# A minibinder against the protein-export protein SecB

The starting design, a 66-residue minibinder, rests on SecB through a helix and a strand. Its second strand pairs backbone to backbone with an edge strand of the target, while its first helix covers the largely hydrophobic surface alongside. All structures and changes in binding described here are computed, and none has been checked by experiment.

Target sequence: MADEQQPAFAAQRIYLKDVSYEAPNAPGIFLQEWEPEVNVEMDNSVTELDENGVYDVQLKITVTAKTGDHVAYIAEVVQGGIFLVTGFEEKDRLRLTGAVCPDTLYPYAREALSNLMTKGSFPPFLLTPVNFDYIYNKRLEDSEKTEAEPAASE

Starting design: SVEQAYLDWLEDVAEANIAYFKKQFGEDDIEIEYEISAEFEGEDPDDYAGGSYYASLIIDVTRKKQ

The two are predicted to dock like this:
């Protein structure tokens, strides 16, 4: 039995699967005051492609903006990535595929969506970036400080 | 659980974007609802070779009309 299995995490390919945009009520919509109501749908899927730890991760984001009961635009991006995730314990593998992989794709999808909105002559609103590694490390620091203090804080 | 790892990331995304919408659109002028779910799709959830995991986030920002 091989005992030389090393942990490996790598993005093997980042690809754009689908991009769509329509402004069904242009140009009349530009005469309306811009008071948007927004629906954001995000779908994240993780599919194991083989037994060698190769995963396909897809992040689909669909934004529908309306003003005055009329659709301003519908923009959709499906951002994909193929990742190697092998040699990790289950907890770490799930964190990588469930959080690190989609977090890796998120800035690509966000940029594509913002570009579509701008090309449509609508004010872009950037889906706020998430820095998962920063937030996680900050939570870890706070947790370690709390654990070190509970017995002493009597 | 397997679903919890996928849900954690979406919760962070939802929180950040809800704060953004409150700031940009005016918290007193809007209502925000969101929903998060995760599912395993396959014949056997213990059979990783053929299964898929799905996670979904919906954020709906509407304006208060009353």
């Amino acid at each position: 039995m091989a005992d030389e299995q090393q942990p490996a995490f790598a993005a093997q390919r980042i690809y754009l699967k689908d991009v769509s945009y329509e402004a069904p009520n242009a140009p009349g919509i530009f005469l309306q005051e811009w008071e948007p109501e927004v629906n954001v749908e995000m779908d994240n899927s993780v599919t194991e492609l083989d037994e060698n730890g190769v995963y396909d991760v897809q992040l689909k984001i669909t934004v529908t903006a309306k003003t005055g009961d009329h659709v301003a635009y519908i923009a959709e991006v499906v951002q994909g990535g193929i990742f190697l995730v092998t040699g990790f314990e289950e907890k770490d593998r799930l964190r990588l595929t469930g959080a690190v992989c989609p977090d890796t794709l998120y800035p690509y999808a966000r940029e594509a969506l913002s570009n579509l909105m701008t090309k449509g002559s609508f004010p872009p609103f950037l889906l706020t970036p998430v820095n998962f590694d920063y937030i996680y490390n900050k939570r870890l620091e706070d947790s370690e400080k709390t654990e070190a203090e509970p017995a002493a804080s009597e | 659980s397997v679903e919890q790892a996928y849900l954690d990331w979406l919760e962070d995304v939802a929180e950040a974007n809800i704060a953004y919408f409150k700031k940009q659109f005016g918290e007193d002028d809007i209502e925000i609802e969101y929903e998060i779910s995760a599912e395993f799709e396959g014949e056997d959830p213990d059979d990783y070779a053929g299964g898929s995991y799905y996670a979904s986030l919906i954020i709906d920002v509407t304006r208060k009309k009353q």

Each step mutates the current lead and is compared with it. Residues belong to the binder unless labelled as the target's or SecB's.

## The paired strand and its surroundings

The first step puts asparagine in place of Leu57, which pairs with the backbone of target Met42 and packs against that residue. As a result, much predicted affinity is lost. The binder shifts and Asn57 only grazes target Val40, probably because a polar amide suits this hydrophobic spot poorly.

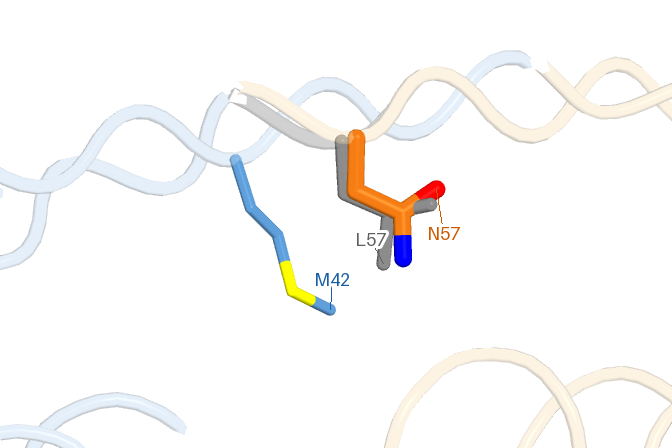
Asparagine in place of Leu57 near target Met42, with the old side chain gray, the new one orange and target residues blue. Here and below, any dashes link polar atoms that lie close in one sampled model; the text goes by what most predictions agree on, which may be fewer bonds.

The next step puts glutamate in place of Leu57, arginine in place of Phe25, tyrosine in place of Ala49 and valine in place of Thr62. Phe25 packs against target Pro36 and Val38, while Ala49 and Thr62 hardly reach SecB. Given these mutations, the variant is expected to fall far short of the current lead. It finds no reliable placement. Charges at two hydrophobic contacts are a plausible cause, though neither is isolated.

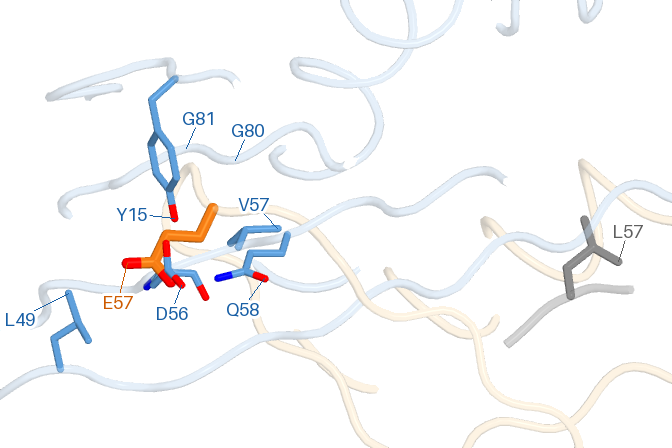
Glutamate in place of Leu57, overlaid on the earlier pose, with target Tyr15, Leu49, Asp56, Val57 and Gln58.

## The helix and neighbouring strand positions

Tyrosine is tried in place of Leu10, which has no consistent contact with SecB. The predicted outcome for engagement is essentially no change. Tyr10 packs against target Met42 and Asn44 and hydrogen-bonds to the latter, so added contacts need not bring a gain.

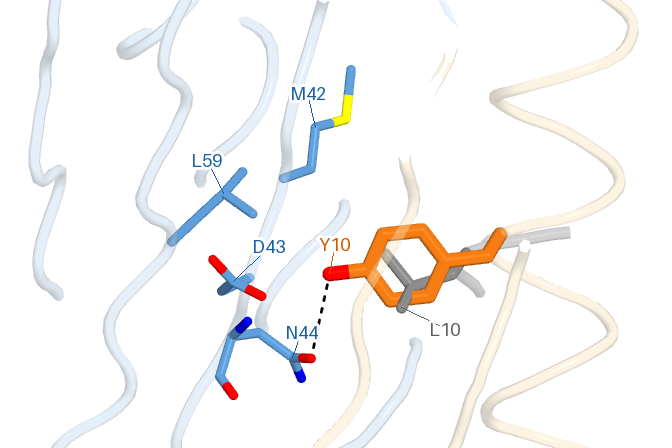
Tyrosine in place of Leu10, beside target Met42, Asp43, Asn44 and Leu59.

One step then combines threonine in place of Tyr6, phenylalanine in place of Tyr20, alanine in place of Tyr53 and methionine in place of Val61. Tyr6 touches target Val46 and Gly98, and Tyr20 touches target Phe125. Tyr53 and Val61 pair with target Val46 and Val38, respectively. Following these mutations, the binder is predicted to bind more tightly, and it becomes the current lead.

Thr6 hydrogen-bonds to the backbone of target Gly98, Phe20 adds contact with target Thr128, and both strand pairings persist. Tyr48, in a loop, now packs against target Val46, perhaps using room freed by the smaller side chains. This step alone cannot apportion the credit.

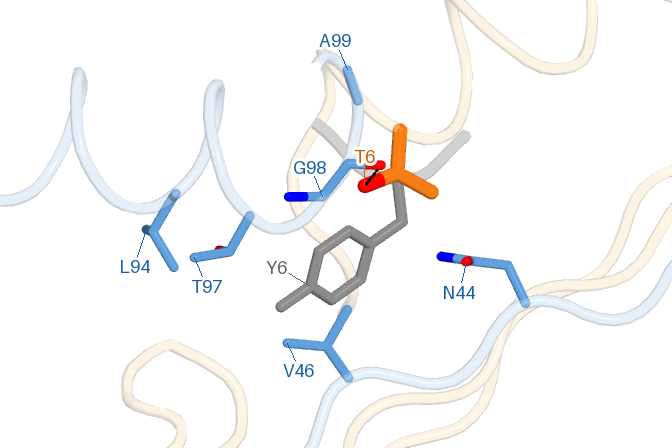
Threonine in place of Tyr6, near target Val46, Leu94, Thr97 and Gly98.

Isoleucine in place of Thr6 removes the hydroxyl available to bond with target Gly98. If tested, this variant is expected to come out far behind the current lead. The binder adopts a different pose, with Ile6 making no lasting contact. Both side chains are beta-branched, which suggests that the hydroxyl or the smaller size of threonine matters.

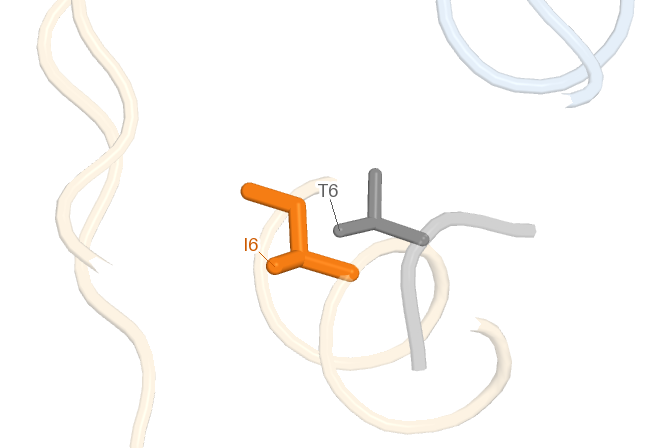
Isoleucine in place of Thr6, with the old binder overlaid on the new pose and no target residue near enough to draw.

Asparagine goes in place of Phe21, whose ring lies against target Phe125. Predicted affinity is severely compromised. Asn21 merely brushes target Leu126, and Phe25 and Arg63 lose their contacts with target Pro36. The aromatic packing may steady this whole end of the interface.

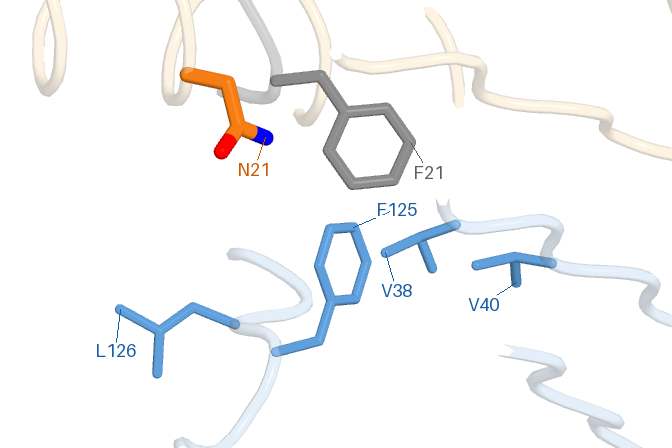
Asparagine in place of Phe21, among target Val38, Val40, Phe125 and Leu126.

Tyrosine in place of Leu57 offers target Met42 a ring instead of an aliphatic partner. As a result, the model loses a large amount of affinity. Tyr57 keeps both the pairing and the packing, although Met61 stops packing against target Val38. These contacts hardly explain so large a drop; the site may require leucine's shape as well as its hydrophobicity.

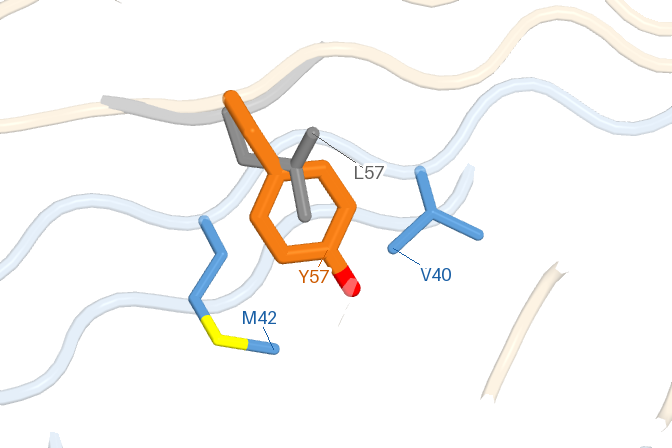
Tyrosine in place of Leu57, beside target Val40 and Met42.

Tyrosine returns in place of Phe20, which touches target Phe125 and Thr128. Given this mutation, the variant is expected to roughly equal the current lead, which is retained. Tyr20 keeps only the contact with target Phe125. The mutation here probably contributed little to the earlier gain.

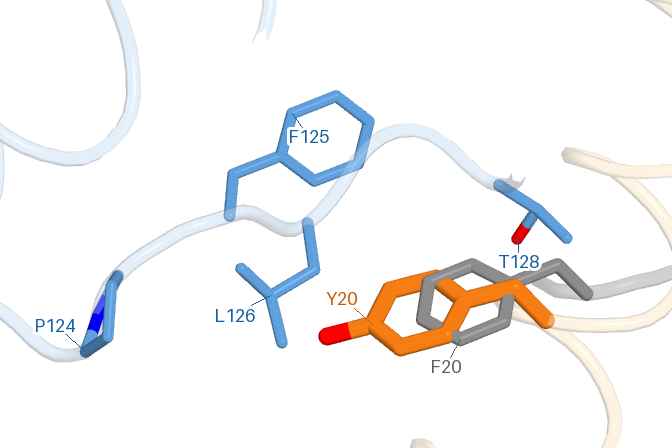
Tyrosine in place of Phe20, near target Pro124, Phe125, Leu126 and Thr128.

Valine is placed in the strand in place of Ile58, which lies against target Glu41. The computed outcome for engagement is about the same. Val58 preserves the contact, suggesting that isoleucine's extra carbon is dispensable.

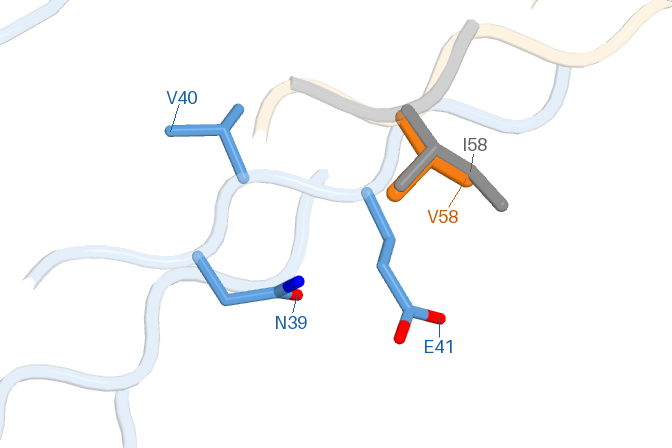
Valine in place of Ile58, opposite target Asn39, Val40 and Glu41.

Valine in place of Phe20 removes the ring that meets target Phe125 and Thr128. Following this mutation, the binder is predicted to bind about as tightly as the current lead. Val20 packs only against target Thr128, so a ring appears optional here.

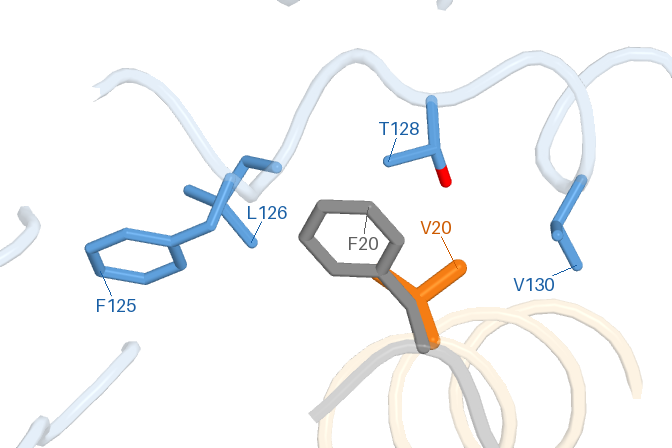
Valine in place of Phe20, near target Phe125, Leu126, Thr128 and Val130.

Another step combines serine in place of Thr6, histidine in place of Phe21, proline in place of Gly51 and tyrosine in place of Leu57. Gly51 lightly touches target Val46 to Glu48, while Thr6, Phe21 and Leu57 engage target Gly98, Phe125 and Met42, respectively. If tested, the variant is expected to finish well behind the current lead by a large margin. Ser6 and His21 keep their partners, but the binder shifts and Tyr57 pairs with target Val40 instead. Tyr57, already costly alone, could account for the loss.

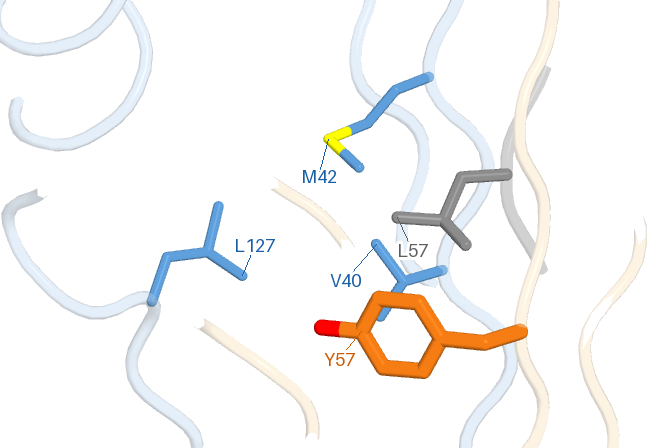
Tyrosine in place of Leu57, with the old binder overlaid on the new pose, near target Val40, Met42 and Leu127.

## Along the strand and out to the rim

Glycine is introduced in place of Ala55, which pairs with the backbone of target Asn44. Predicted affinity is improved, and this variant becomes the current lead. Gly55 keeps the pairing and gains a hydrogen bond from its backbone to the side chain of target Asn44. Glycine usually disfavors strands, but removing the methyl group may allow a closer fit here.

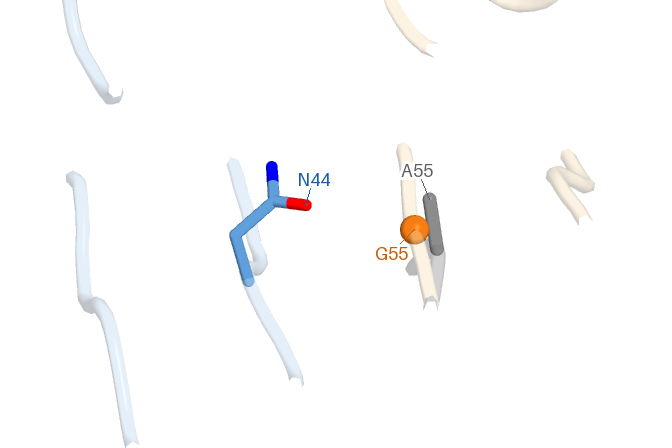
Glycine in place of Ala55, opposite target Asn44.

The following step puts asparagine in place of Asp12, alanine in place of Asn17, tyrosine in place of Phe20 and glutamate in place of Asp47. Asp12 forms a salt bridge with target Arg139, and Asn17 hydrogen-bonds to target Tyr106 and Thr128. Phe20 now touches target Leu126 and Thr128, while Asp47 is peripheral. As a result of these mutations, predicted affinity is neither gained nor lost to any clear degree, and the lead stands. The salt bridge and Asn17's bonds disappear, while Tyr20 bonds to the backbone of target Leu126. The lost bonds may be worth little, or the new one may compensate.

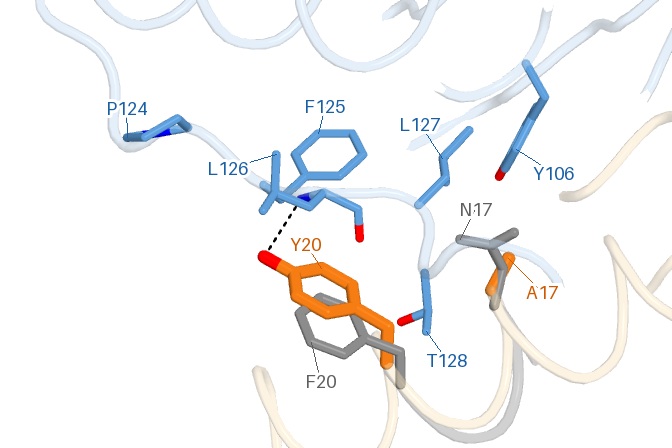
Tyrosine in place of Phe20 and alanine in place of Asn17, near target Tyr106 and Pro124 to Thr128.

Phenylalanine is tried in place of Ile58, the partner of target Glu41. Given this mutation, the variant is expected to roughly match the current lead. Phe58 gives up that packing and only skims target Val40, suggesting that this side chain contributes little.

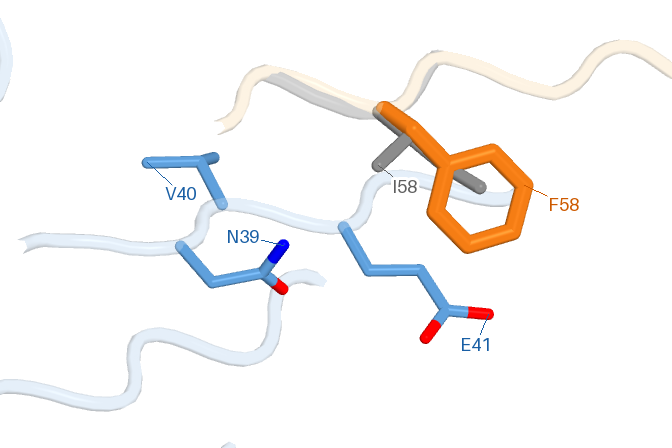
Phenylalanine in place of Ile58, opposite target Asn39, Val40 and Glu41.

Next come glutamate in place of Asp12, methionine in place of Phe25, threonine in place of Ile32 and methionine in place of Arg63. Asp12 meets target Ile135 and Arg139, Phe25 covers target Pro36, Arg63 engages target Glu37, and Ile32 has no regular partner. The predicted outcome for engagement is a large loss. Glu12 keeps the salt bridge, but Met25 scarcely reaches target Pro36, and Met63 moves to target Glu35 and Pro36. Disturbing this end may be responsible, though no mutation is isolated.

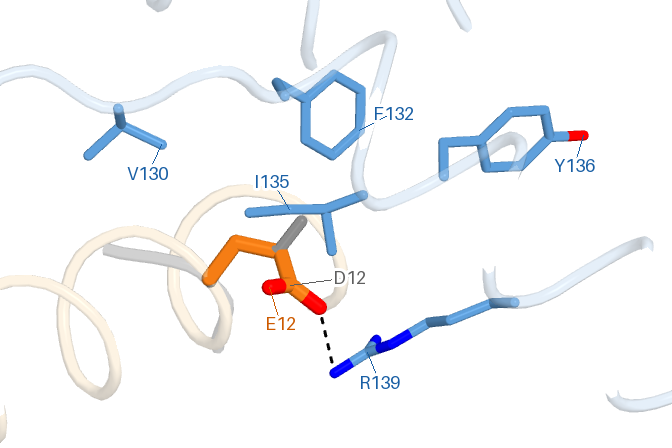
Glutamate in place of Asp12, near target Phe132, Ile135 and Arg139.

A further step puts glutamate in place of Thr6, leucine in place of Phe21, tyrosine in place of Glu33 and tyrosine in place of Ile59. Thr6 and Phe21 contact target Gly98 and Phe125, Ile59 pairs with target Val40, and Glu33 lies outside the interface. Following these mutations, the binder is predicted to bind far less tightly. It shifts, Glu6 forms a salt bridge with target Arg110, and the original contacts of positions 6, 21 and 59 vanish. Altering several anchors together probably dislodges it.

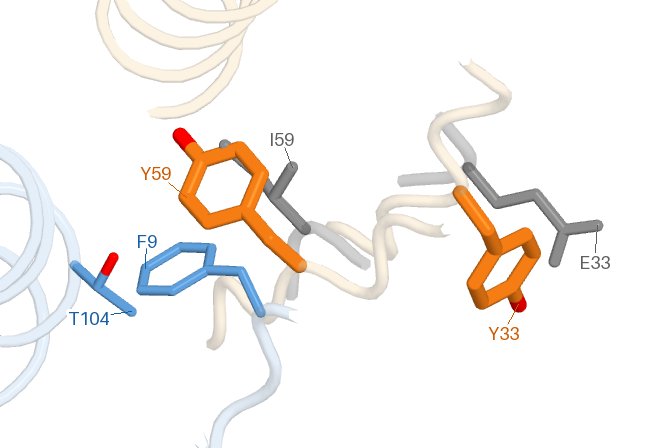
Tyrosine in place of Ile59 and of Glu33, with the old binder overlaid on the new pose, near target Phe9 and Thr104.

Tyrosine is restored in place of Ala53, which pairs with target Val46. If tested, this variant is expected to come out behind the current lead. The pairing survives, but Asp46 and Tyr48 lose their packing against target Glu90 and Thr97, respectively. The ring may crowd the loop, suggesting that alanine contributed to the earlier combined gain.

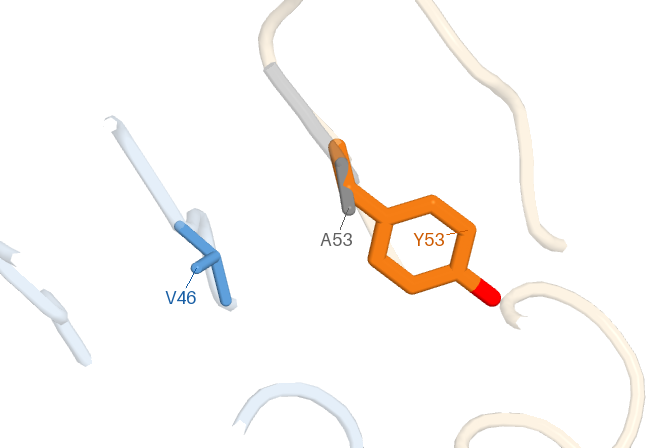
Tyrosine in place of Ala53, opposite target Val46.

## The interface as a whole

The best design carries Thr6, Phe20, Ala53, Gly55 and Met61. It is predicted to bind far better than the starting design, with a confidently modelled interface.

Final design: SVEQATLDWLEDVAEANIAFFKKQFGEDDIEIEYEISAEFEGEDPDDYAGGSAYGSLIIDMTRKKQ

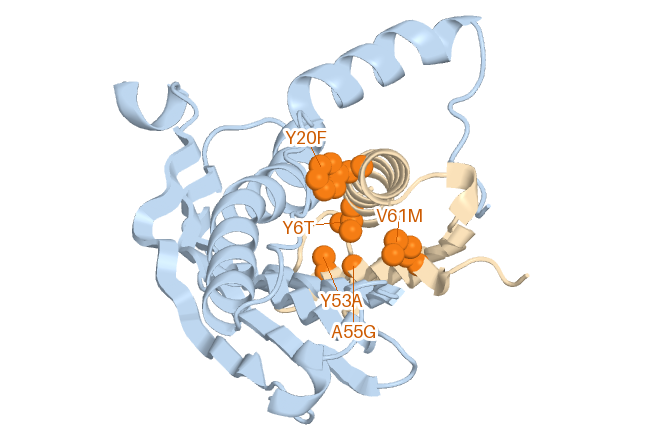
The final complex, with SecB pale blue, the binder pale orange and side chains that differ from the start as orange spheres.

The predictions favor a strand paired along SecB from Val38 to Val46, with leucine at binder position 57 against target Met42 and small residues at 53 and 55. On the helix, they favor threonine at 6, bonded to target Gly98, and phenylalanine at 21, against target Phe125. Trp9 and Val13 cover the hydrophobic surface around target Met42 but are never varied, and the case for keeping Phe25 rests on combined mutations.

Positions 10, 20 and 58 tolerate the substitutions tried, and the polar bonds at 12 and 17 may be dispensable. The models argue against asparagine or tyrosine at 57, isoleucine at 6, asparagine at 21 and a bulky ring at 53.